Side-chain changes in a minibinder against an HTH araC/xylS-type domain-containing protein

The target was an HTH araC/xylS-type domain-containing protein from Lachnospiraceae bacterium.

Target sequence: MYERIIESYFTLSGQMRELRCSILLEELLLKLSEINDSSVSGTDILVQEMIHRIHSTPDRFISPKELADLYHVSIRTVSGRFKKVTGESIHQYQLKLKLNMAYDELPFNPDRPLRDFAISYGFYDEFQFSKLFKRQFGISPSERK

Starting minibinder sequence: SEHRRAVEPMVAFLQRLIDRRGRRLTRRAERRGASRRALLRLAALMRRLRFNVTSEMRERATPERVARLQAMQ

A model of the two together, with the target as the first chain:
């Protein structure tokens, strides 16, 4: 499914590209919504709960120990299951999520200080935030504004 | 890099499509009298889908795949 969308984007243009990609994207989003349904993926309920918790807690990084304690399972279980389902560690997933949220939010909040952005996403300071942001996107947070 | 210059416009294009769908779903929910909490949950779902799709597209749009597709014209 992903590959068909990529192919359509690079081989079509104009209105045809938009129509074809829109149809394929709607089908993909429907399938992803079905996969996120707990009745469809009973063995992934734990991972879906962890993902929900992470998305609902943008202001700090949640440790594997905290997730293990919250759901009454071992650290090995949360770390192993999360990486198996998502392809990334709990920390890397959160880092990418927070940086992407900041990337999308920065243009809509041009007067908000970068220090406030960094703290609101749970980074230690503006310098840590800016370094990691630039590493991910190739531009600084100031350039994104 | 040349690869990033090809992929990031695709990601931006797909993000616009996802955002359009999110707006459409939000308007539909509002017309149906959805609570503020239900609307916030919908927004959170759309953010998760947007993140997951974006991440997968960047990973699967490898330099080899993009170069091959661009050569096909």
């Amino acid at each position: 499914m992903y590959e068909r969308i990529i192919e359509s984007y690079f081989t079509l243009s104009g209105q045809m590209r938009e129509l074809r990609c829109s149809i394929l994207l709607e089908e993909l989003l429907l399938k992803l919504s079905e996969i996120n349904d707990s009745s469809v993926s009973g063995t992934d309920i734990l991972v879906q709960e962890m993902i929900h918790r992470i998305h609902s807690t943008p202001d700090r990084f949640i440790s594997p120990k905290e997730l293990a304690d919250l759901y009454h399972v071992s650290i090995r279980t949360v770390s192993g299951r999360f990486k198996k389902v998502t392809g990334e560690s709990i920390h890397q997933y959160q880092l990418k999520l927070k940086l992407n949220m900041a990337y999308d939010e920065l243009p809509f909040n041009p007067d908000r200080p970068l220090r406030d952005f960094a703290i609101s996403y749970g980074f230690y300071d503006e310098f840590q935030f800016s370094k990691l942001f630039k590493r991910q996107f190739g531009i600084s947070p100031s350039e994104r504004k | 890099s040349e690869h990033r210059r090809a992929v990031e416009p695709m990601v931006a294009f797909l993000q616009r499509l996802i955002d359009r769908r999110g707006r459409r779903l939000t308007r539909r929910a509002e017309r149906r009298g959805a609570s503020r909490r239900a609307l916030l949950r919908l927004a959170a779902l759309m953010r998760r889908l947007r993140f997951n799709v974006t991440s997968e597209m960047r990973e699967r749009a490898t330099p080899e795949r993009v170069a091959r597709l661009q050569a096909m014209q």

The structures and outcomes described here were all computed rather than measured, so every statement about binding is a prediction.

The first step, N52Q in the binder's second helix, improved predicted binding. The asparagine had only grazed target Y93, whereas the glutamine formed a hydrogen bond with target N36. The extra methylene probably let the same amide group reach a polar partner. The swap was carried into the working design.

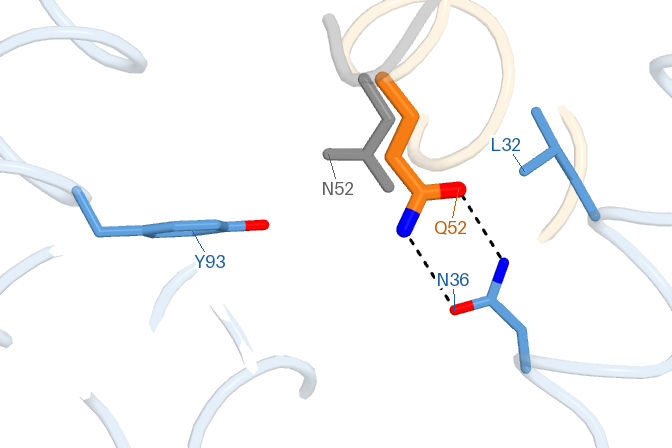
Binder swap N52Q beside target L32, N36 and Y93, with the old side chain in gray, the new one in orange and the target's residues in blue. The close-ups each come from a single predicted structure, whose polar contacts are dashed; the text counts only contacts that most of the models share.

E59N, further along that helix, left predicted binding essentially unchanged and was not kept. The glutamate had formed a salt bridge with target K96 while lying near the similarly charged target E88, and the asparagine found no consistent partner. An attraction and a repulsion may have been removed together, with little net effect.

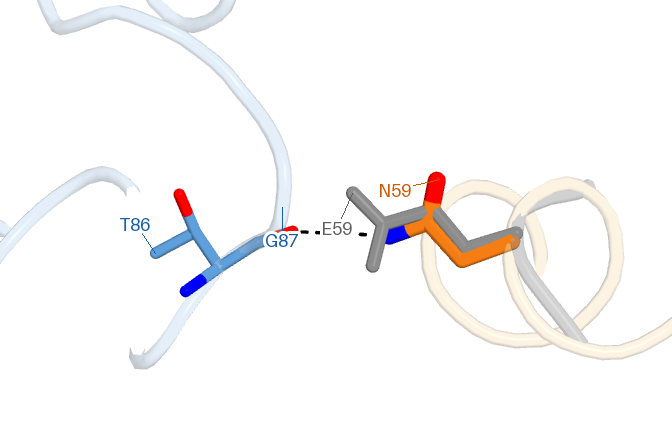
Binder swap E59N near target T86 and G87, with the old binder superposed on the new pose.

In the first helix, A6K ranked about level with the working design. The alanine had rested against target F10, which the lysine only brushed. Elsewhere, binder R48 gained contacts with target Q48 and I51, and binder L69 with target T11. These changes brought no net advantage, and alanine stayed.

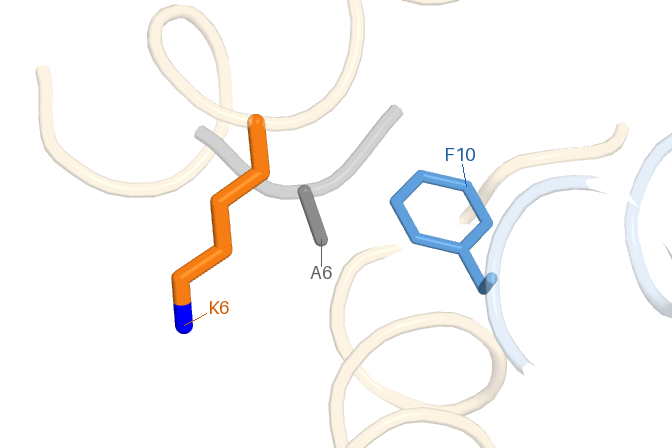
Binder swap A6K next to target F10.

P9F, also in the first helix, made no appreciable difference in silico. Both proline and phenylalanine had only marginal contact with target Y9, although binder L69 again picked up target T11. The position seemed too peripheral for an aromatic ring to find much surface to cover, and the swap was dropped.

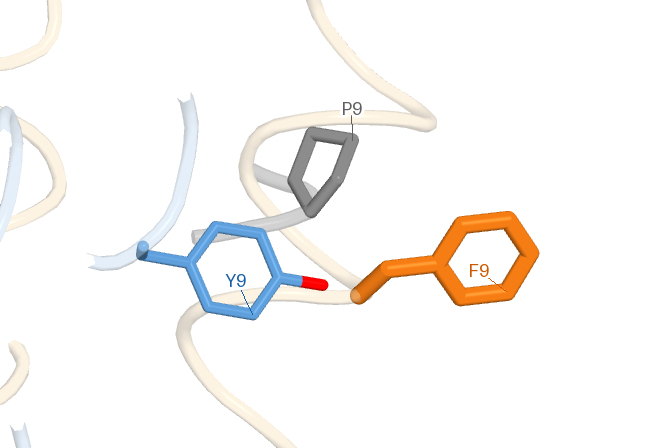
Binder swap P9F next to target Y9.

With R48Q, in the second helix, the design outperformed the working design in silico. The arginine had leaned on target H55, while the glutamine settled against target L32 and I51. A shorter, uncharged side chain plausibly suited these aliphatic neighbours better. Binder E8 also gained a salt bridge with target R144, while coming near the negative charge of target D104, and binder L14 met target C21. Binder Q52 lost its hydrogen bond to target N36. The swap was retained alongside N52Q.

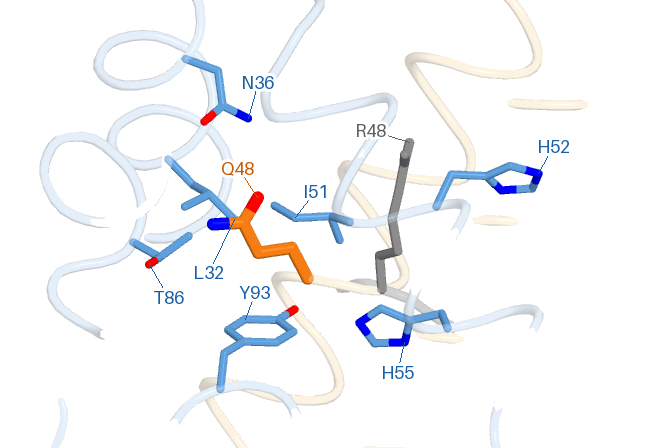
Binder swap R48Q among target L32, N36, I51, H52, H55, T86 and Y93.

The next step, Q70N in the third helix, ranked much the same and was set aside. Neither amide did more than skim target F10, so shortening the side chain had little to disturb. A hydrogen bond from binder Q73 to the backbone of target T11 disappeared without evident cost.

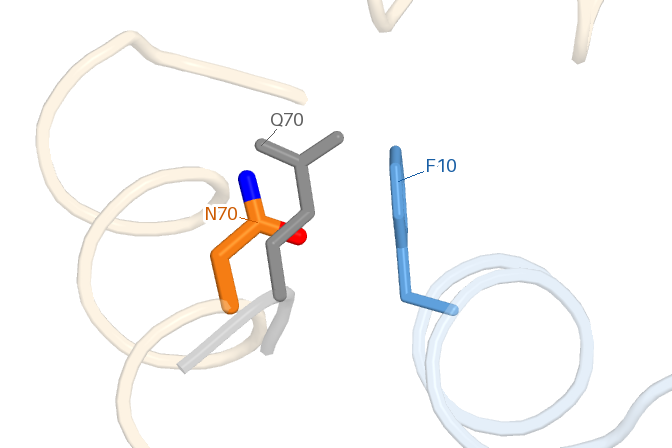
Binder swap Q70N next to target F10.

E8Y, in the first helix, reduced predicted binding. The glutamate had lain against target Y103 and paired with target R144, despite the nearby target D104. The tyrosine made only glancing contact with target R135 and Q136, and the binder shifted its pose. Binder R21 and R24 engaged target E26, but binder L14 left target C21 and binder L45 left target L29 and L32. Loss of the charge pair may have loosened this placement, and glutamate was kept.

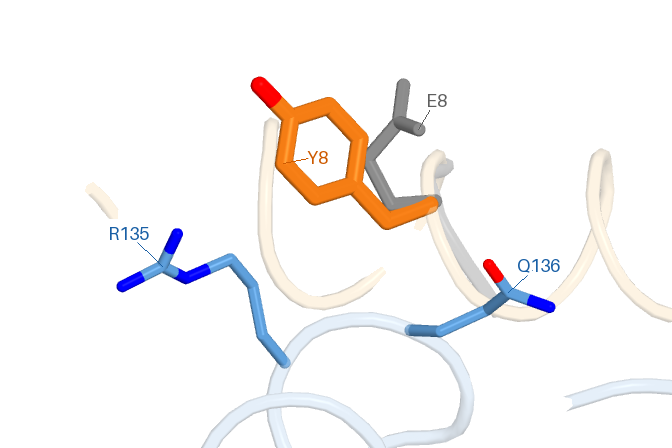
Binder swap E8Y near target R135 and Q136, with the old binder superposed on the new pose.

M10I, in the same helix, ranked far worse and was discarded. The methionine had nestled among target I6, Y9 and F10. The isoleucine kept I6 and Y9 and reached target I5, but lost F10. Binder A6 also parted from F10, and binder L14 and L17 from target C21, losses that new contacts elsewhere did not make up for. Hydrophobicity alone was apparently insufficient here: a side chain branched close to the backbone may not fit where flexible methionine did.

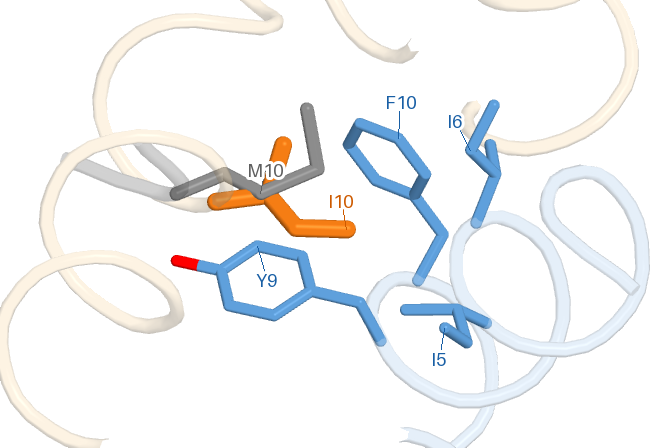
Binder swap M10I among target I5, I6, Y9 and F10.

Predicted binding was about the same after M46S in the second helix. The methionine had touched target L29, whereas the serine had no lasting contact, and binder Q48 lost target L32. Meanwhile, binder R21, A61 and Q70 gained contacts with target E26, I6 and F10, respectively. Either these compensated or the methionine had contributed little. The working design was left as it was.

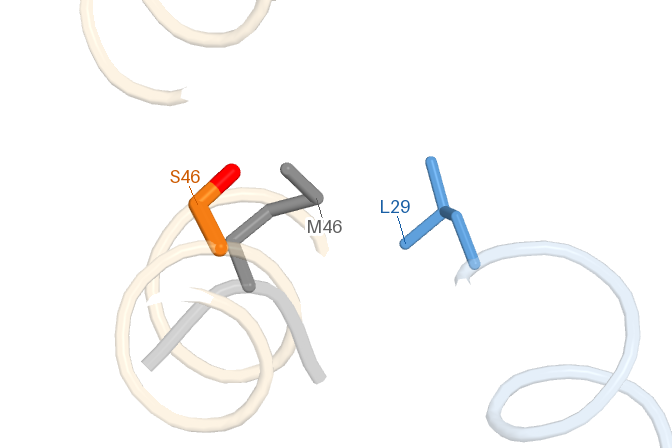
Binder swap M46S next to target L29.

F13H, in the first helix, underperformed by a wide margin in silico. The phenylalanine had sat among target Y9, R17, E18 and C21. The histidine hydrogen-bonded to Y9 and E18 but gave up R17 and C21. Among the accompanying rearrangements, binder M10 lost target I6, binder A6 lost target F10, and binder E8 lost its salt bridge. The new hydrogen bonds apparently could not replace the fit of a larger, less polar ring, and the swap was rejected.

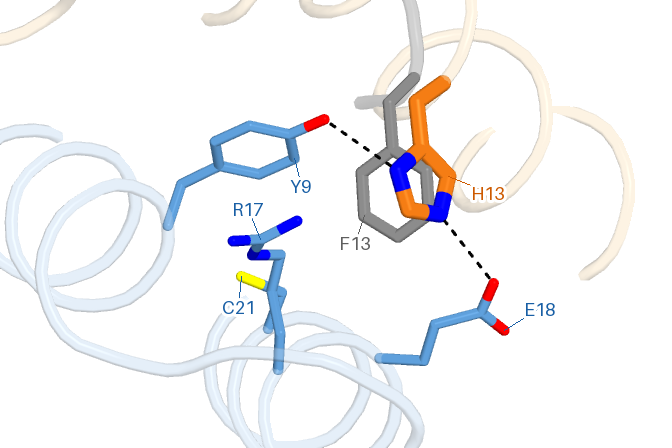
Binder swap F13H among target Y9, R17, E18 and C21.

Q52T revisited the position changed in the first step and ranked about equally with the working design. By then the glutamine was only brushing target Y2, and the threonine did the same, while binder Q48 lost target L32. With the hydrogen bond to target N36 already gone, position 52 seemed to have little left to lose. Glutamine remained.

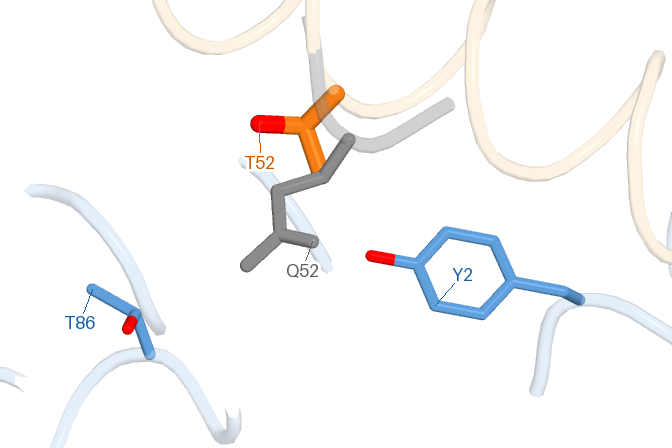
Binder swap Q52T near target Y2 and T86.

R60K, late in the second helix, had no clear effect on predicted binding and was not adopted. The arginine had lain along target Y2 and E3 and formed a salt bridge with E3. The lysine still touched E3 but lost both the bridge and Y2, while binder A61 gained target I6. This particular salt bridge therefore appeared dispensable.

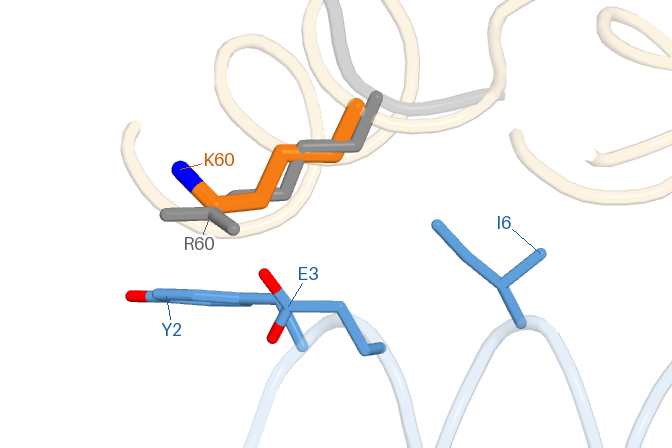
Binder swap R60K beside target Y2, E3 and I6.

The design carrying Q48E ranked worse. The glutamate left target L32 and I51, where the glutamine had rested, and instead lay against target Y93 and hydrogen-bonded to it. Binder E59 lost its salt bridge with target K96, although binder E8, S55 and R58 made new contacts. Since glutamine had now surpassed both arginine and glutamate, a charge of either sign seemed ill suited to this aliphatic patch. Glutamine was kept.

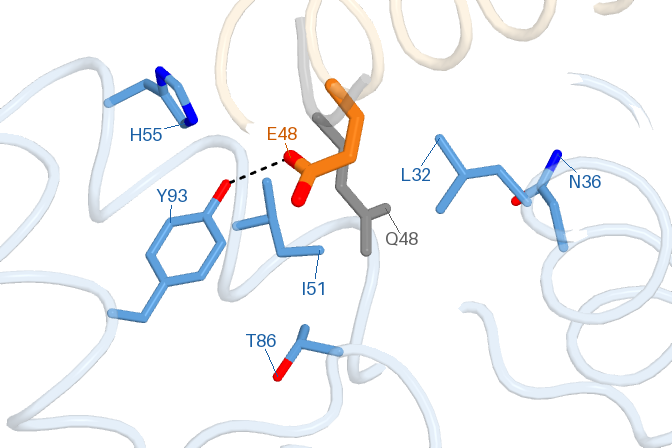
Binder swap Q48E among target L32, N36, I51, H55, T86 and Y93.

At the adjacent position in the second helix, L49F greatly improved predicted binding. The leucine had contacted target L28 and L29. The phenylalanine preserved these contacts and extended them to target L25 and L32, spanning the leucine-rich face of a target helix. The larger ring most likely covered hydrophobic surface that leucine had been too small to reach. The swap joined N52Q and R48Q in the working design.

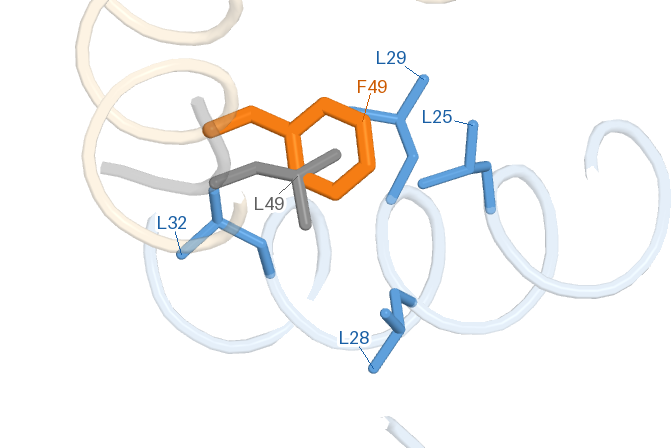
Binder swap L49F among target L25, L28, L29 and L32.

E8I, back in the first helix, underperformed the working design in silico and was not kept. The isoleucine touched target R144 but could not form the glutamate's salt bridge, and it lost target Y103. A new hydrogen bond from binder R58 to the backbone of target N100 did not compensate. Together with the tyrosine result, this suggested that an acid beside R144 was worth the proximity of target D104.

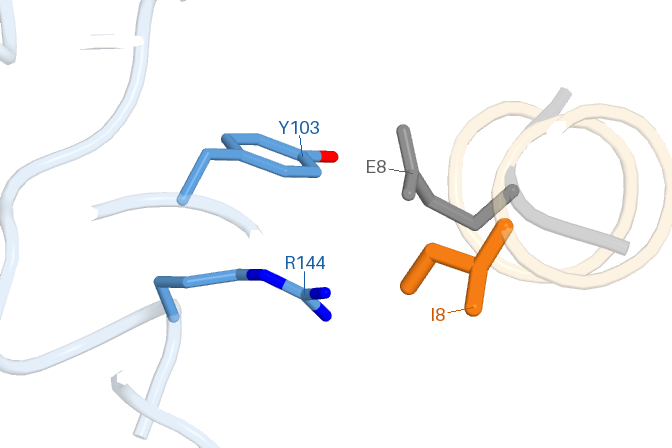
Binder swap E8I beside target Y103 and R144.

Predicted binding fell sharply with F13E, and the swap was discarded. The complex could not be modelled with confidence, so no contacts could be assigned to the glutamate. The swap removed the ring from among target Y9, R17, E18 and C21, and would have put a negative charge near E18. Either could have contributed, and the histidine result had already hinted that the ring's size and nonpolar character mattered.

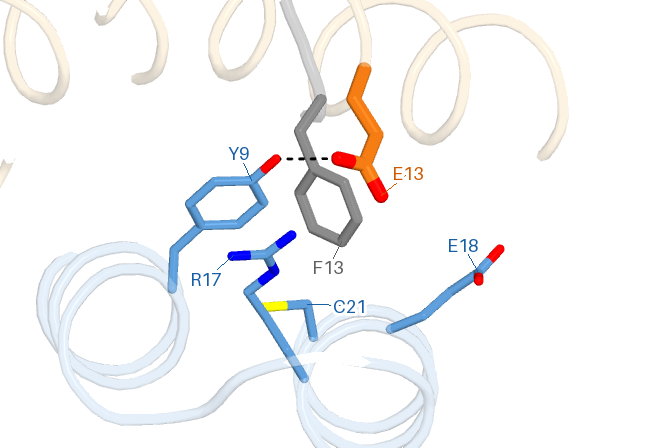
Binder swap F13E with target Y9, R17, E18 and C21.

A44K, in the second helix, ranked worse, and alanine was retained. The lysine lay against target H52, which the alanine had scarcely reached. However, binder E8 lost its salt bridge with target R144, binder R58 moved away from the like charge of R144, and binder R4 traded target I139 for F137. The local contact did not explain the decline, which may have come from these wider adjustments.

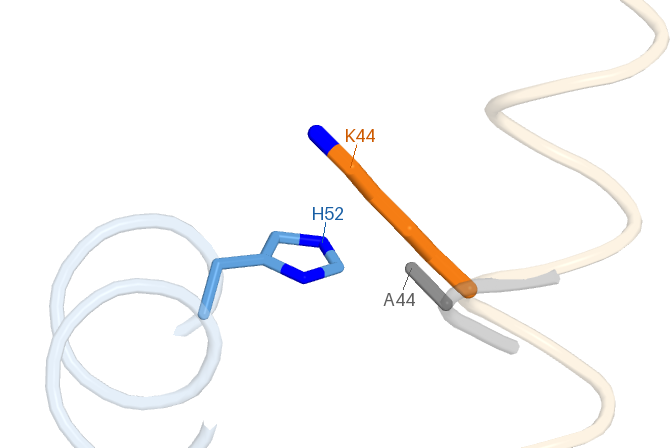
Binder swap A44K next to target H52.

F13Y left predicted binding about where it had been. The tyrosine kept the phenylalanine's contacts with target Y9, R17 and C21, and hydrogen-bonded to the backbone of target E18. Unlike histidine and glutamate, it preserved the six-membered aromatic ring, which was probably what the site required. The added hydrogen bond gave no clear benefit, so phenylalanine stayed.

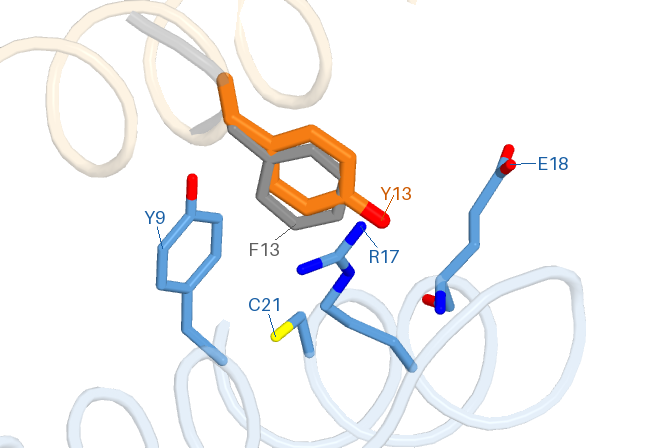
Binder swap F13Y among target Y9, R17, E18 and C21.

R50V, in the second helix, ranked far worse and was rejected. The arginine, which had formed a salt bridge with target D104 in the starting design, now made only slight contact with it, and the valine had no stable partner. The pose shifted, with binder R4 leaving target I139, binder E8 leaving target Y103 and D104, and binder L40 and R47 meeting target E49 and I51, respectively. The arginine's direct contact was too slight to explain so large a decline. Its charge may have helped orient the binder, or valine may have suited the helix poorly.

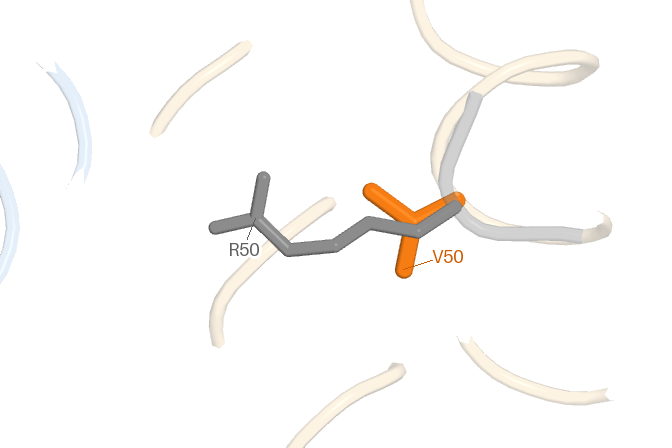
Binder swap R50V, with the old binder superposed on the new pose and no target residue close enough to be drawn.

The best design overall carried R48Q/L49F/N52Q. It ranked far better than the starting design, and its interface was predicted with confidence.

Final minibinder sequence: SEHRRAVEPMVAFLQRLIDRRGRRLTRRAERRGASRRALLRLAALMRQFRFQVTSEMRERATPERVARLQAMQ

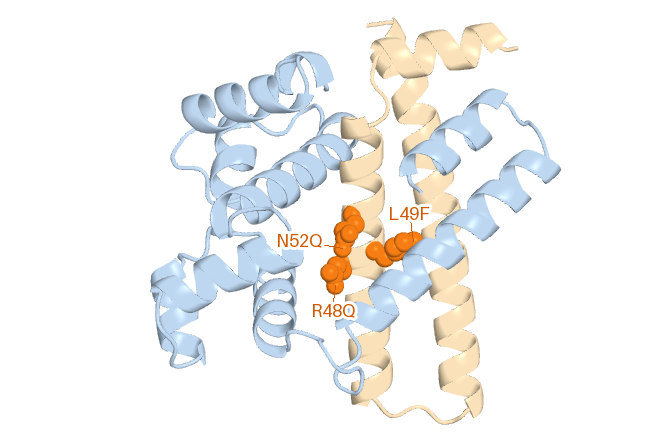
The whole final complex, with the target in pale blue, the binder in pale orange and the side chains that differ from the start as orange spheres.

Taken together, the predictions favored a binder with well-fitted nonpolar side chains against the target's first two helices. Phenylalanine at binder position 49, spanning target L25, L28, L29 and L32, gave the largest improvement in predicted binding. Position 13 called for phenylalanine or tyrosine against target Y9, R17, E18 and C21, and position 10 for methionine rather than isoleucine against target I6 and Y9. Binder L14, L17, I18, L45, F51, V53, M57, V66 and L69 supplied further nonpolar contacts in the final model, but were never varied.

Around this core, the predictions favored neutral glutamine at binder position 48, which in the final model lay against target L32 and I51 and hydrogen-bonded to target N36. They also favored glutamate at position 8, paired with target R144, and arginine over valine at position 50, for reasons that remained uncertain. Glutamine improved on asparagine at position 52, although threonine later served about as well. Positions 6, 9, 46, 59, 60 and 70 each tolerated the swap tried there. The changes to avoid, on these predictions, were a smaller polar or charged residue at 13, isoleucine at 10, a charge at 48, loss of the acid at 8, lysine at 44 and valine at 50. A new hydrogen bond was no guarantee of progress, particularly when it came at the expense of a close nonpolar fit.